Redesigning a nanobody against an Enterococcus fructose PTS IIA component

Our target was the IIA component of a fructose-subfamily PTS system from Enterococcus.

Target sequence: MITEEYIFVDSLLKNKAEALSFLAKESKRQGDATNVSEVEAAFILREEQGSTGMMDGFAIPHAKSSVIRRPFISVIKLREAIDWDSLDGQKIHTIIAMFIPENEAGTTHLTILSQVARMLMKEEFKKAIQAATSKTAVLQAMNQYLEGN

Starting nanobody, numbered sequentially along its chain: DVQLVESGGGLVQAGGSLRVSCAASGRLSSNIIMGWFRQAPGKEREFVAAIDWSGGNTYYADSVKGRFTISRDSAKNTVYLQMNSLKPEDTAVYYCAALEITGDDGDSSFGLTTYWGQGTQVTVSS

A model of the two together, with the target as the first chain:
């Protein structure tokens, strides 16, 4: 579901549009999506239904598209926080992005989003991610809390 | 389409207790997290507590752990926040929130949708 190849630390992305574009480009570059523009459009379409900015500096953008080959998660820790119109008004320092194939949206989508949303309610997870400075540390925190408990 | 109505706010002395309620109406999916945020004057809105509707798991901000208890009544589609040992710094507007996760069934927005109540004022006097 998540690997170090999709974890980016100390990233310089200046706004939401850049972050979504970067995510779309990475999905194609790593062979998990077949079309950058379609993935980017899927992220934008979802944001237009309501901001994915959550709380305490976290955003959870998600994209559903037929050009996404498998479900996966990407994490970006930003060097400088950016605006994302979040629930609590805070700027975003950590992005947890979810990529969902069109034909799995009913089952896989519910599982992934449910796990990530619940994870963001746990103070210990948020502290662990904020303290993590390496891809390995981010991956360990994500795996610890994504196991459904 | 979910509507949230809070009630139970008011004025209470420091050290006292207060219970706020949030009734949900409309069509609910099976995968929903309900909870509370609060916003004090001049401060950012902050997370307080949440509960999984189906599983009953609860989550608390560190600032309220041990003092606040969130619970639900599934028959009434209502979430309660019991606030004990109240401090002046708990003074805020308390907003009910629902995080609904929907699939691509054609009737709902894809993904995670957030609903907000109008808020209820809690004032803790010293």
């Amino acid at each position: 579901m998540i690997t170090e190849e999709y974890i980016f630390v100390d990233s310089l992305l200046k706004n939401k549009a850049e972050a979504l574009s970067f995510l779309a480009k990475e999905s194609k570059r790593q062979g998990d999506a077949t079309n950058v523009s379609e993935v980017e459009a899927a992220f934008i379409l979802r944001e237009e239904q309501g901001s994915t900015g959550m709380m305490d500096g976290f955003a959870i953008p998600h994209a559903k598209s037929s050009v996404i080959r498998r479900p996966f998660i990407s994490v970006i820790k930003l060097r400088e926080a950016i605006d994302w119109d979040s629930l609590d008004g805070q700027k975003i320092h950590t992005i947890i992005a979810m990529f969902i194939p069109e034909n799995e949206a009913g089952t896989t989508h519910l599982t992934i989003l449910s796990q990530v949303a619940r994870m963001l309610m746990k103070e210990e997870f948020k502290k662990a991610i904020q303290a993590a400075t390496s891809k390995t540390a981010v991956l360990q925190a994500m795996n610890q809390y994504l196991e459904g408990n | 389409d979910v509507q949230l109505v809070e009630s139970g706010g008011g004025l209470v002395q420091a050290g006292g207790s207060l219970r706020v309620s949030c009734a949900a109406s409309g069509r609910l999916s099976s995968n929903i997290i309900m909870g509370w945020f609060r916003q004090a004057p001049g401060k950012e809105r902050e997370f307080v507590a949440a509960i999984d509707w189906s599983g009953g798991n609860t989550y608390y901000a560190d600032s309220v752990k041990g003092r606040f208890t969130i619970s639900r009544d599934s028959a009434k589609n209502t979430v309660y926040l019991q606030m004990n040992s109240l401090k002046p710094e708990d003074t805020a507007v308390y907003y009910c929130a629902a995080l609904e996760i929907t699939g691509d069934d054609g009737d709902s927005s894809f993904g995670l949708t957030t609903y907000w109540g109008q808020g209820t004022q809690v004032t803790v006097s010293s």

All the structures and binding effects here were computed, and only experiments could confirm them.

In round one, I101W/F110Q/L112E conferred greatly diminished predicted binding, judged against the starting design. All three positions lay in the binder's CDR3. I101 had rested on the target's L110, L113 and S114, and F110 on its H62, K64, I100 and H109, while the backbone of L112 had hydrogen-bonded to target R46 and H62. The variant yielded no reliable pose. Adding bulk, polarity and charge to this greasy loop probably spoiled its fit, but we could not single out one replacement.

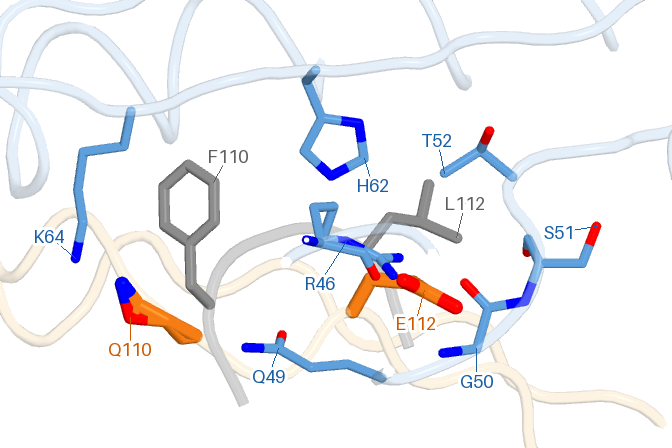
L112E and F110Q are overlaid on the earlier pose near target R46, H62 and K64, with old side chains gray, new ones orange and target residues blue. Each close-up shows one of several predicted models, with close polar atoms joined by dashes; some don't hold up in repeat predictions, and the text doesn't count them.

Round two tried L99E, and predicted affinity was sharply reduced. This CDR3 leucine had only grazed the target's M54, L87 and M121, and with glutamate the complex could not be modelled with confidence. Those neighbors were all hydrophobic, so the likely problem was a charge with nothing to pair with.

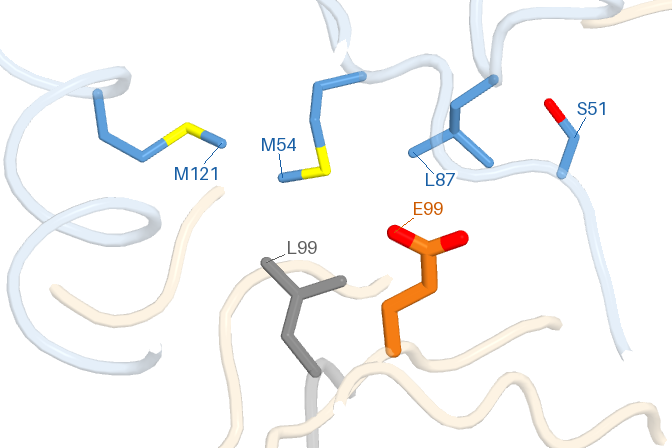
L99E is shown with target M54, L87 and M121.

In round three, the computed effect of T113F on binding was an improvement. The CDR3 threonine had just brushed target R46, whereas phenylalanine lay against both R46 and Q49. Next door, the binder's L112 gained packing on target I60 and A117. Long polar side chains offer surfaces that an aromatic ring can cover, which plausibly explained the gain. T113F became the running best.

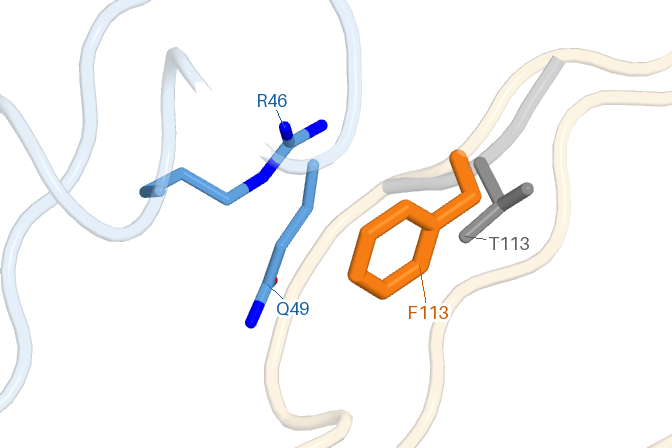
T113F is shown with target R46 and Q49.

In the L99W variant of round four, predicted recognition of the target was improved over the running best. Leucine had by now been packing on target M54, and tryptophan reached L87 and M121 as well. The binder's F37 also gained contact with target L87, though its I33 and R45 lost their packing on target A117 and D88. The patch that had seemed to reject a charge apparently had room for a large ring. We carried L99W forward alongside T113F.

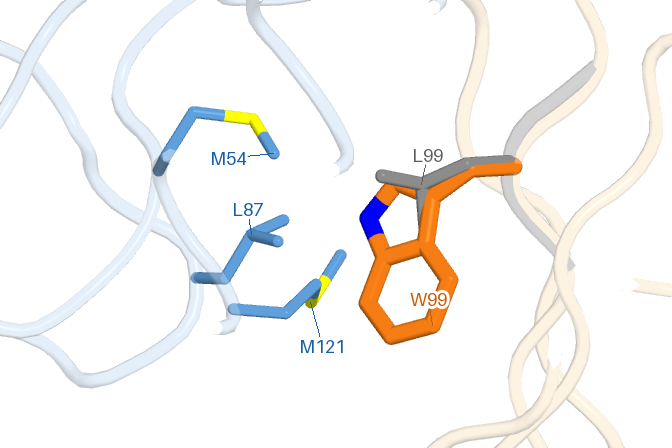
L99W is shown with target M54, L87 and M121.

In round five, the S54I/G106D/T114V form was predicted to perform worse than the running best. Neither I54 in CDR2 nor D106 in CDR3 held any lasting contact with the target. V114 added target M54 to the threonine's contact with L87, but the binder's F37 and W99 both lost L87. Valine may have displaced useful packing, although the three replacements could not be separated.

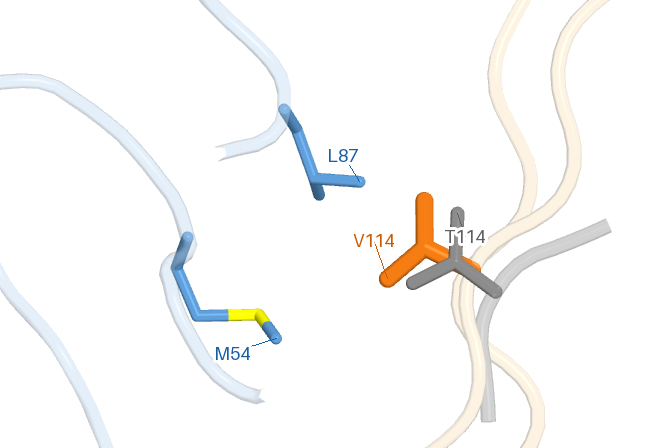
T114V is shown with target M54 and L87.

In round six, I32V/S109T/F113T conferred diminished modelled binding. Position 32 in CDR1 made no stable contact with either side chain, and T109 in CDR3 settled against target Q49, which serine had only skimmed. Returning to threonine at 113, however, gave up the ring's packing on target R46 and Q49. That reversal was the likeliest cause, since round three had tested the same position alone.

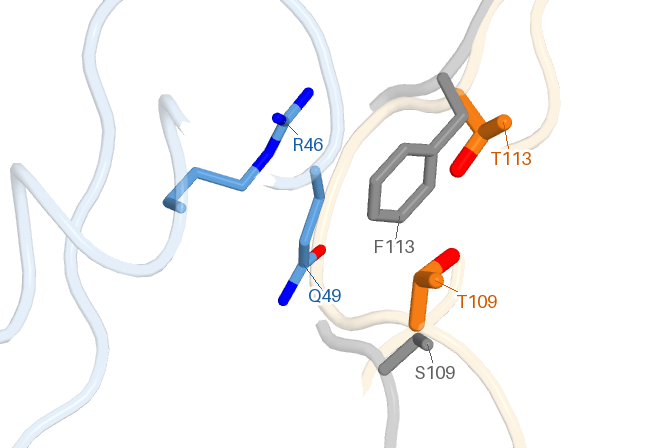
F113T and S109T are shown with target R46 and Q49.

Round seven brought I33T, and computed affinity was greatly reduced. The CDR1 isoleucine had lightly touched the target's A117, R118 and M121, and threonine kept no steady hold on any of them. A smaller, more polar side chain presumably covered this helix poorly, though such faint contacts hardly accounted for so large a drop.

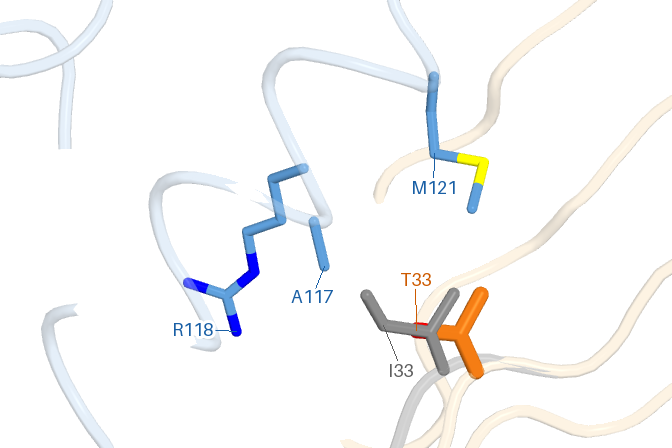
I33T is shown with target A117, R118 and M121.

In round eight, the predicted effect of D52Y/Y59F/T102S was a large reduction in binding, and no dependable pose emerged. In CDR2, D52 had formed a salt bridge with target R118, and Y59 had lain against target M121 and K122. T102 in CDR3 had merely grazed target L110. Trading the charge partner of R118 for a bulky neutral ring was the natural suspect, but it was never tested alone.

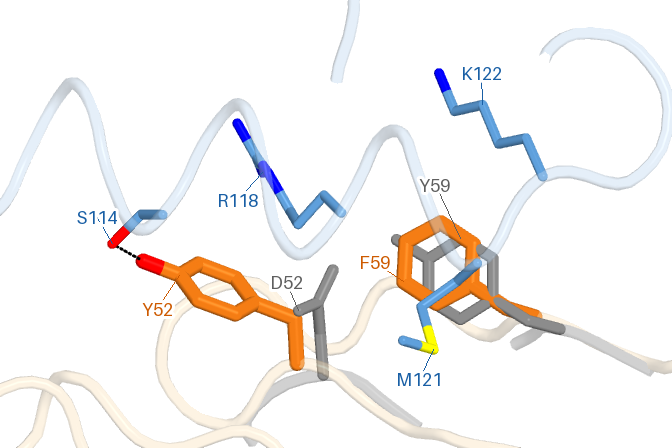
Y59F and D52Y are shown with target S114, R118, M121 and K122.

In the F110S variant of round nine, modelled recognition was poorer than in the running best. The phenylalanine had nestled among the target's H62, K64, I100 and L113. Serine kept only K64, to which it made a hydrogen bond. That polar link apparently could not repay the loss of the ring's broad packing.

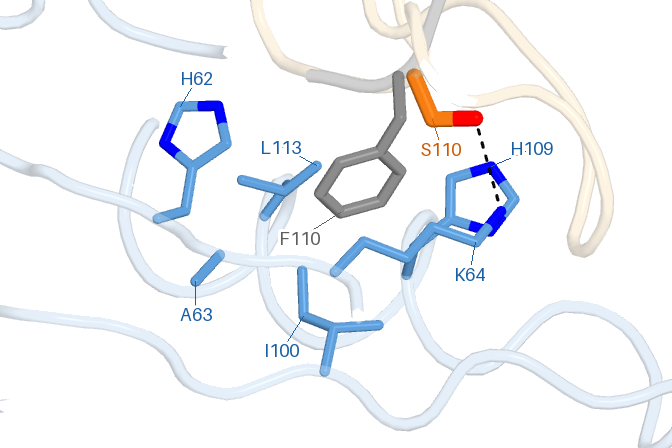
F110S is shown with target H62, K64, I100, H109 and L113.

In round ten, the S109L/F110D/L112Y form was predicted to perform far worse than the running best. L109 found target L113, but D110 lost the ring's contacts altogether. L112 had packed on target M54, I60 and A117 and made backbone hydrogen bonds to R46 and H62, whereas Y112 lay on M54 and L87 without those bonds. The pose shifted, and the binder's F113 left target R46. Together, the replacements seemed to have unseated CDR3.

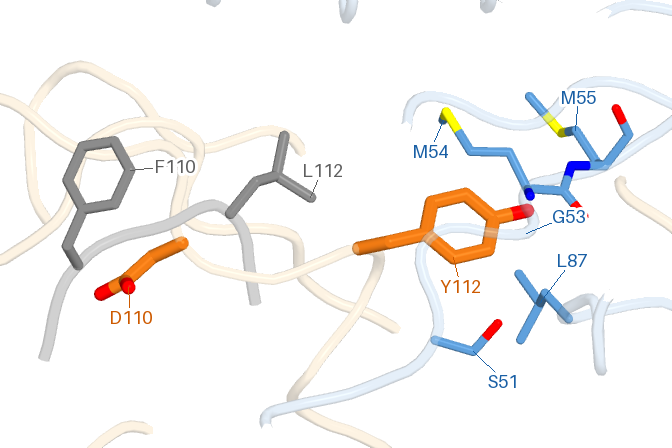
L112Y and F110D are shown near target M54, M55 and L87, with the old binder overlaid on the new pose.

In round eleven, F110L conferred greatly diminished predicted binding. Leucine touched the target's K64 and H109 and made a backbone hydrogen bond to R46, but lost the ring's packing on H62, I100 and L113. So being hydrophobic was evidently not enough, and the site seemed to favor a flat aromatic shape. The contacts did not explain why leucine fared even worse than serine.

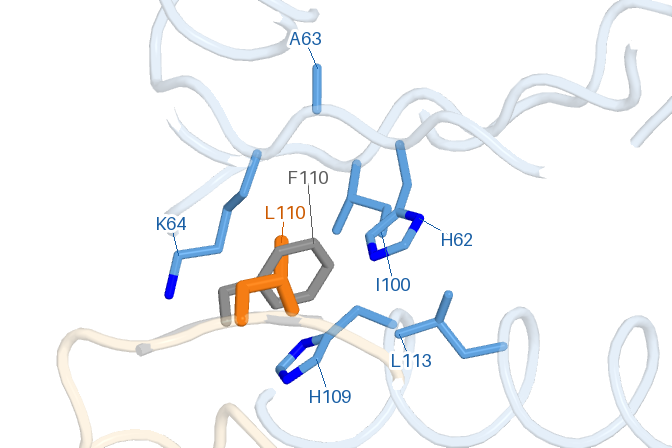
F110L is shown with target H62, K64, I100, H109 and L113.

Round twelve tried I33P, and expected affinity was strongly reduced. Proline packed on target M121 but no longer brushed A117 or R118, while the binder's F37 and W99 lost target L87. Like threonine, proline has less reach than isoleucine, and its constrained backbone may also have disturbed the surrounding packing.

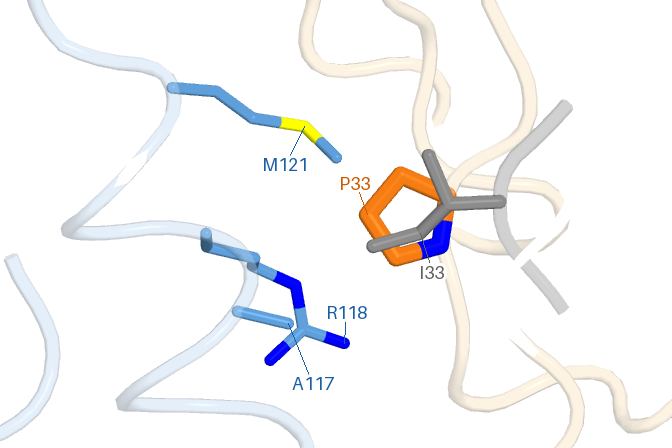
I33P is shown with target A117, R118 and M121.

In round thirteen, the computed effect of G111D on binding was a large reduction. This CDR3 glycine had sat lightly against the target's R46, H62 and L113, and aspartate made a salt bridge with R46. But look at its neighbors: F110 lost target K64, L112 lost its backbone bond to target H62, and F113 lost R46. The loop probably needed glycine's small size or flexibility more than an extra charge pair.

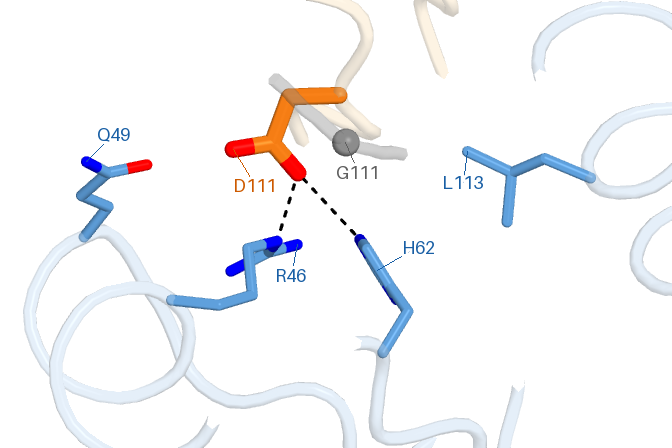
G111D is shown with target R46, Q49, H62 and L113.

In the A50I variant of round fourteen, predicted recognition was far poorer than in the running best. The CDR2 alanine had only just reached target M121, and isoleucine packed against it. Yet the pose shifted, the framework residue F47 lost M121, and the binder's D62 lost its salt bridge to target K127. The larger side chain seemed to act as a wedge in a place that was already full.

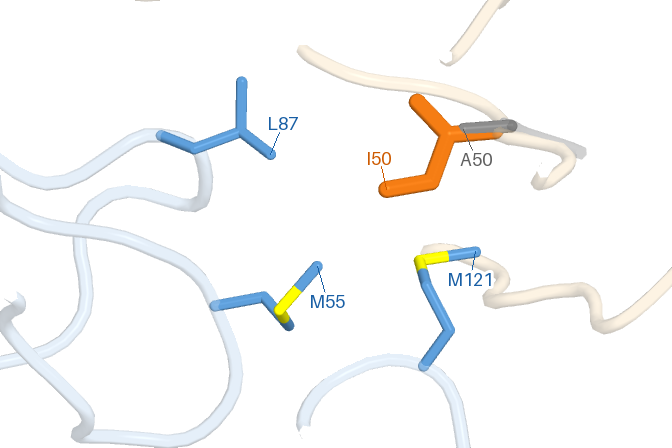
A50I is shown near target M55, L87 and M121, with the old binder overlaid on the new pose.

In round fifteen, the S54T form was predicted to perform about on a par with the running best, which we kept. The CDR2 serine had grazed target R118, and threonine made no persistent contact. At the rim of the interface, this conservative replacement apparently had little to gain or lose.

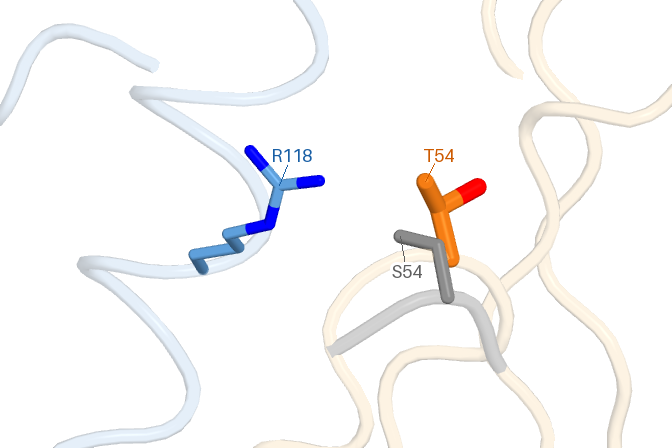
S54T is shown with target R118.

In round sixteen, I33L/S109D/F113Y conferred improved predicted binding and became the running best. L33 packed on the target's A117, R118 and M121, which isoleucine had only brushed. D109, like the serine before it, just skimmed target Q49, and Y113 preserved the ring's contacts with R46 and Q49. The binder's I32 and S108 gained target S114 and L45, while W99 lost target L87 and L112 lost M54 and I60. Leucine's fuller fit on the helix was a plausible source of the gain, though no variant isolated it.

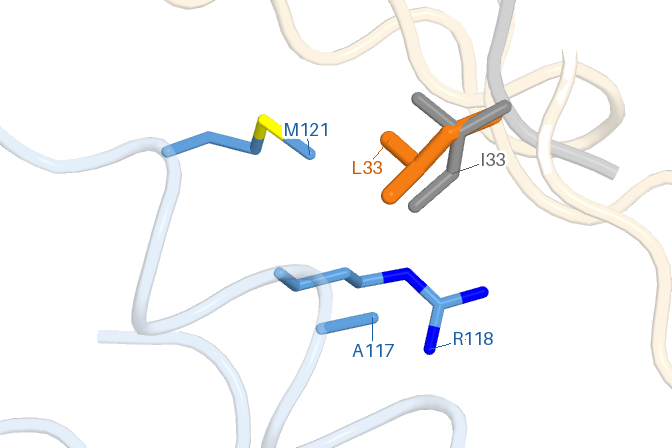
I33L is shown with target A117, R118 and M121.

That design was the best overall. It differed from the start by I33L/L99W/S109D/T113Y, and it was predicted to bind far better, with a confidently modelled interface.

Final sequence: DVQLVESGGGLVQAGGSLRVSCAASGRLSSNILMGWFRQAPGKEREFVAAIDWSGGNTYYADSVKGRFTISRDSAKNTVYLQMNSLKPEDTAVYYCAAWEITGDDGDSDFGLYTYWGQGTQVTVSS

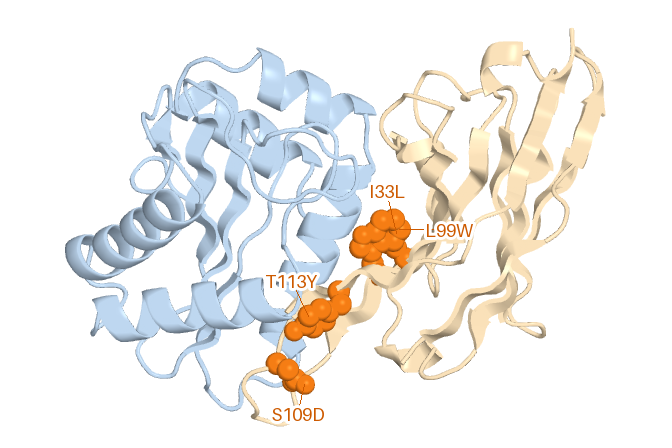
The whole final complex is shown with the target pale blue, the binder pale orange and the side chains that differ from the start as orange spheres.

So what did this target want from a binder? The predictions favored aromatic rings at three CDR3 positions: tryptophan at 99 against the target's M54 and M121, phenylalanine at 110 among its K64, I100, H109 and L113, and phenylalanine or tyrosine at 113 over its R46 and Q49. Between the last two, they favored keeping G111, along with L112 and its backbone bonds to target R46 and H62. Along the target helix from L110 to M121, the best model placed I101, a hydrophobic side chain with leucine's reach at 33, a small alanine at 50, and D52 paired with R118. The binder's F37, F47, Y59, T114 and W116 added packing around target M55, L87, M121 and K122, and D62 paired with target K127.

The predictions argued against a negative charge at binder positions 99 or 111, a shorter side chain at 33, more bulk at 50, and losing the ring at 110. A new salt bridge or hydrogen bond did not make up for the packing lost with it. They favored filling loosely covered surface while leaving the seating of CDR3 intact.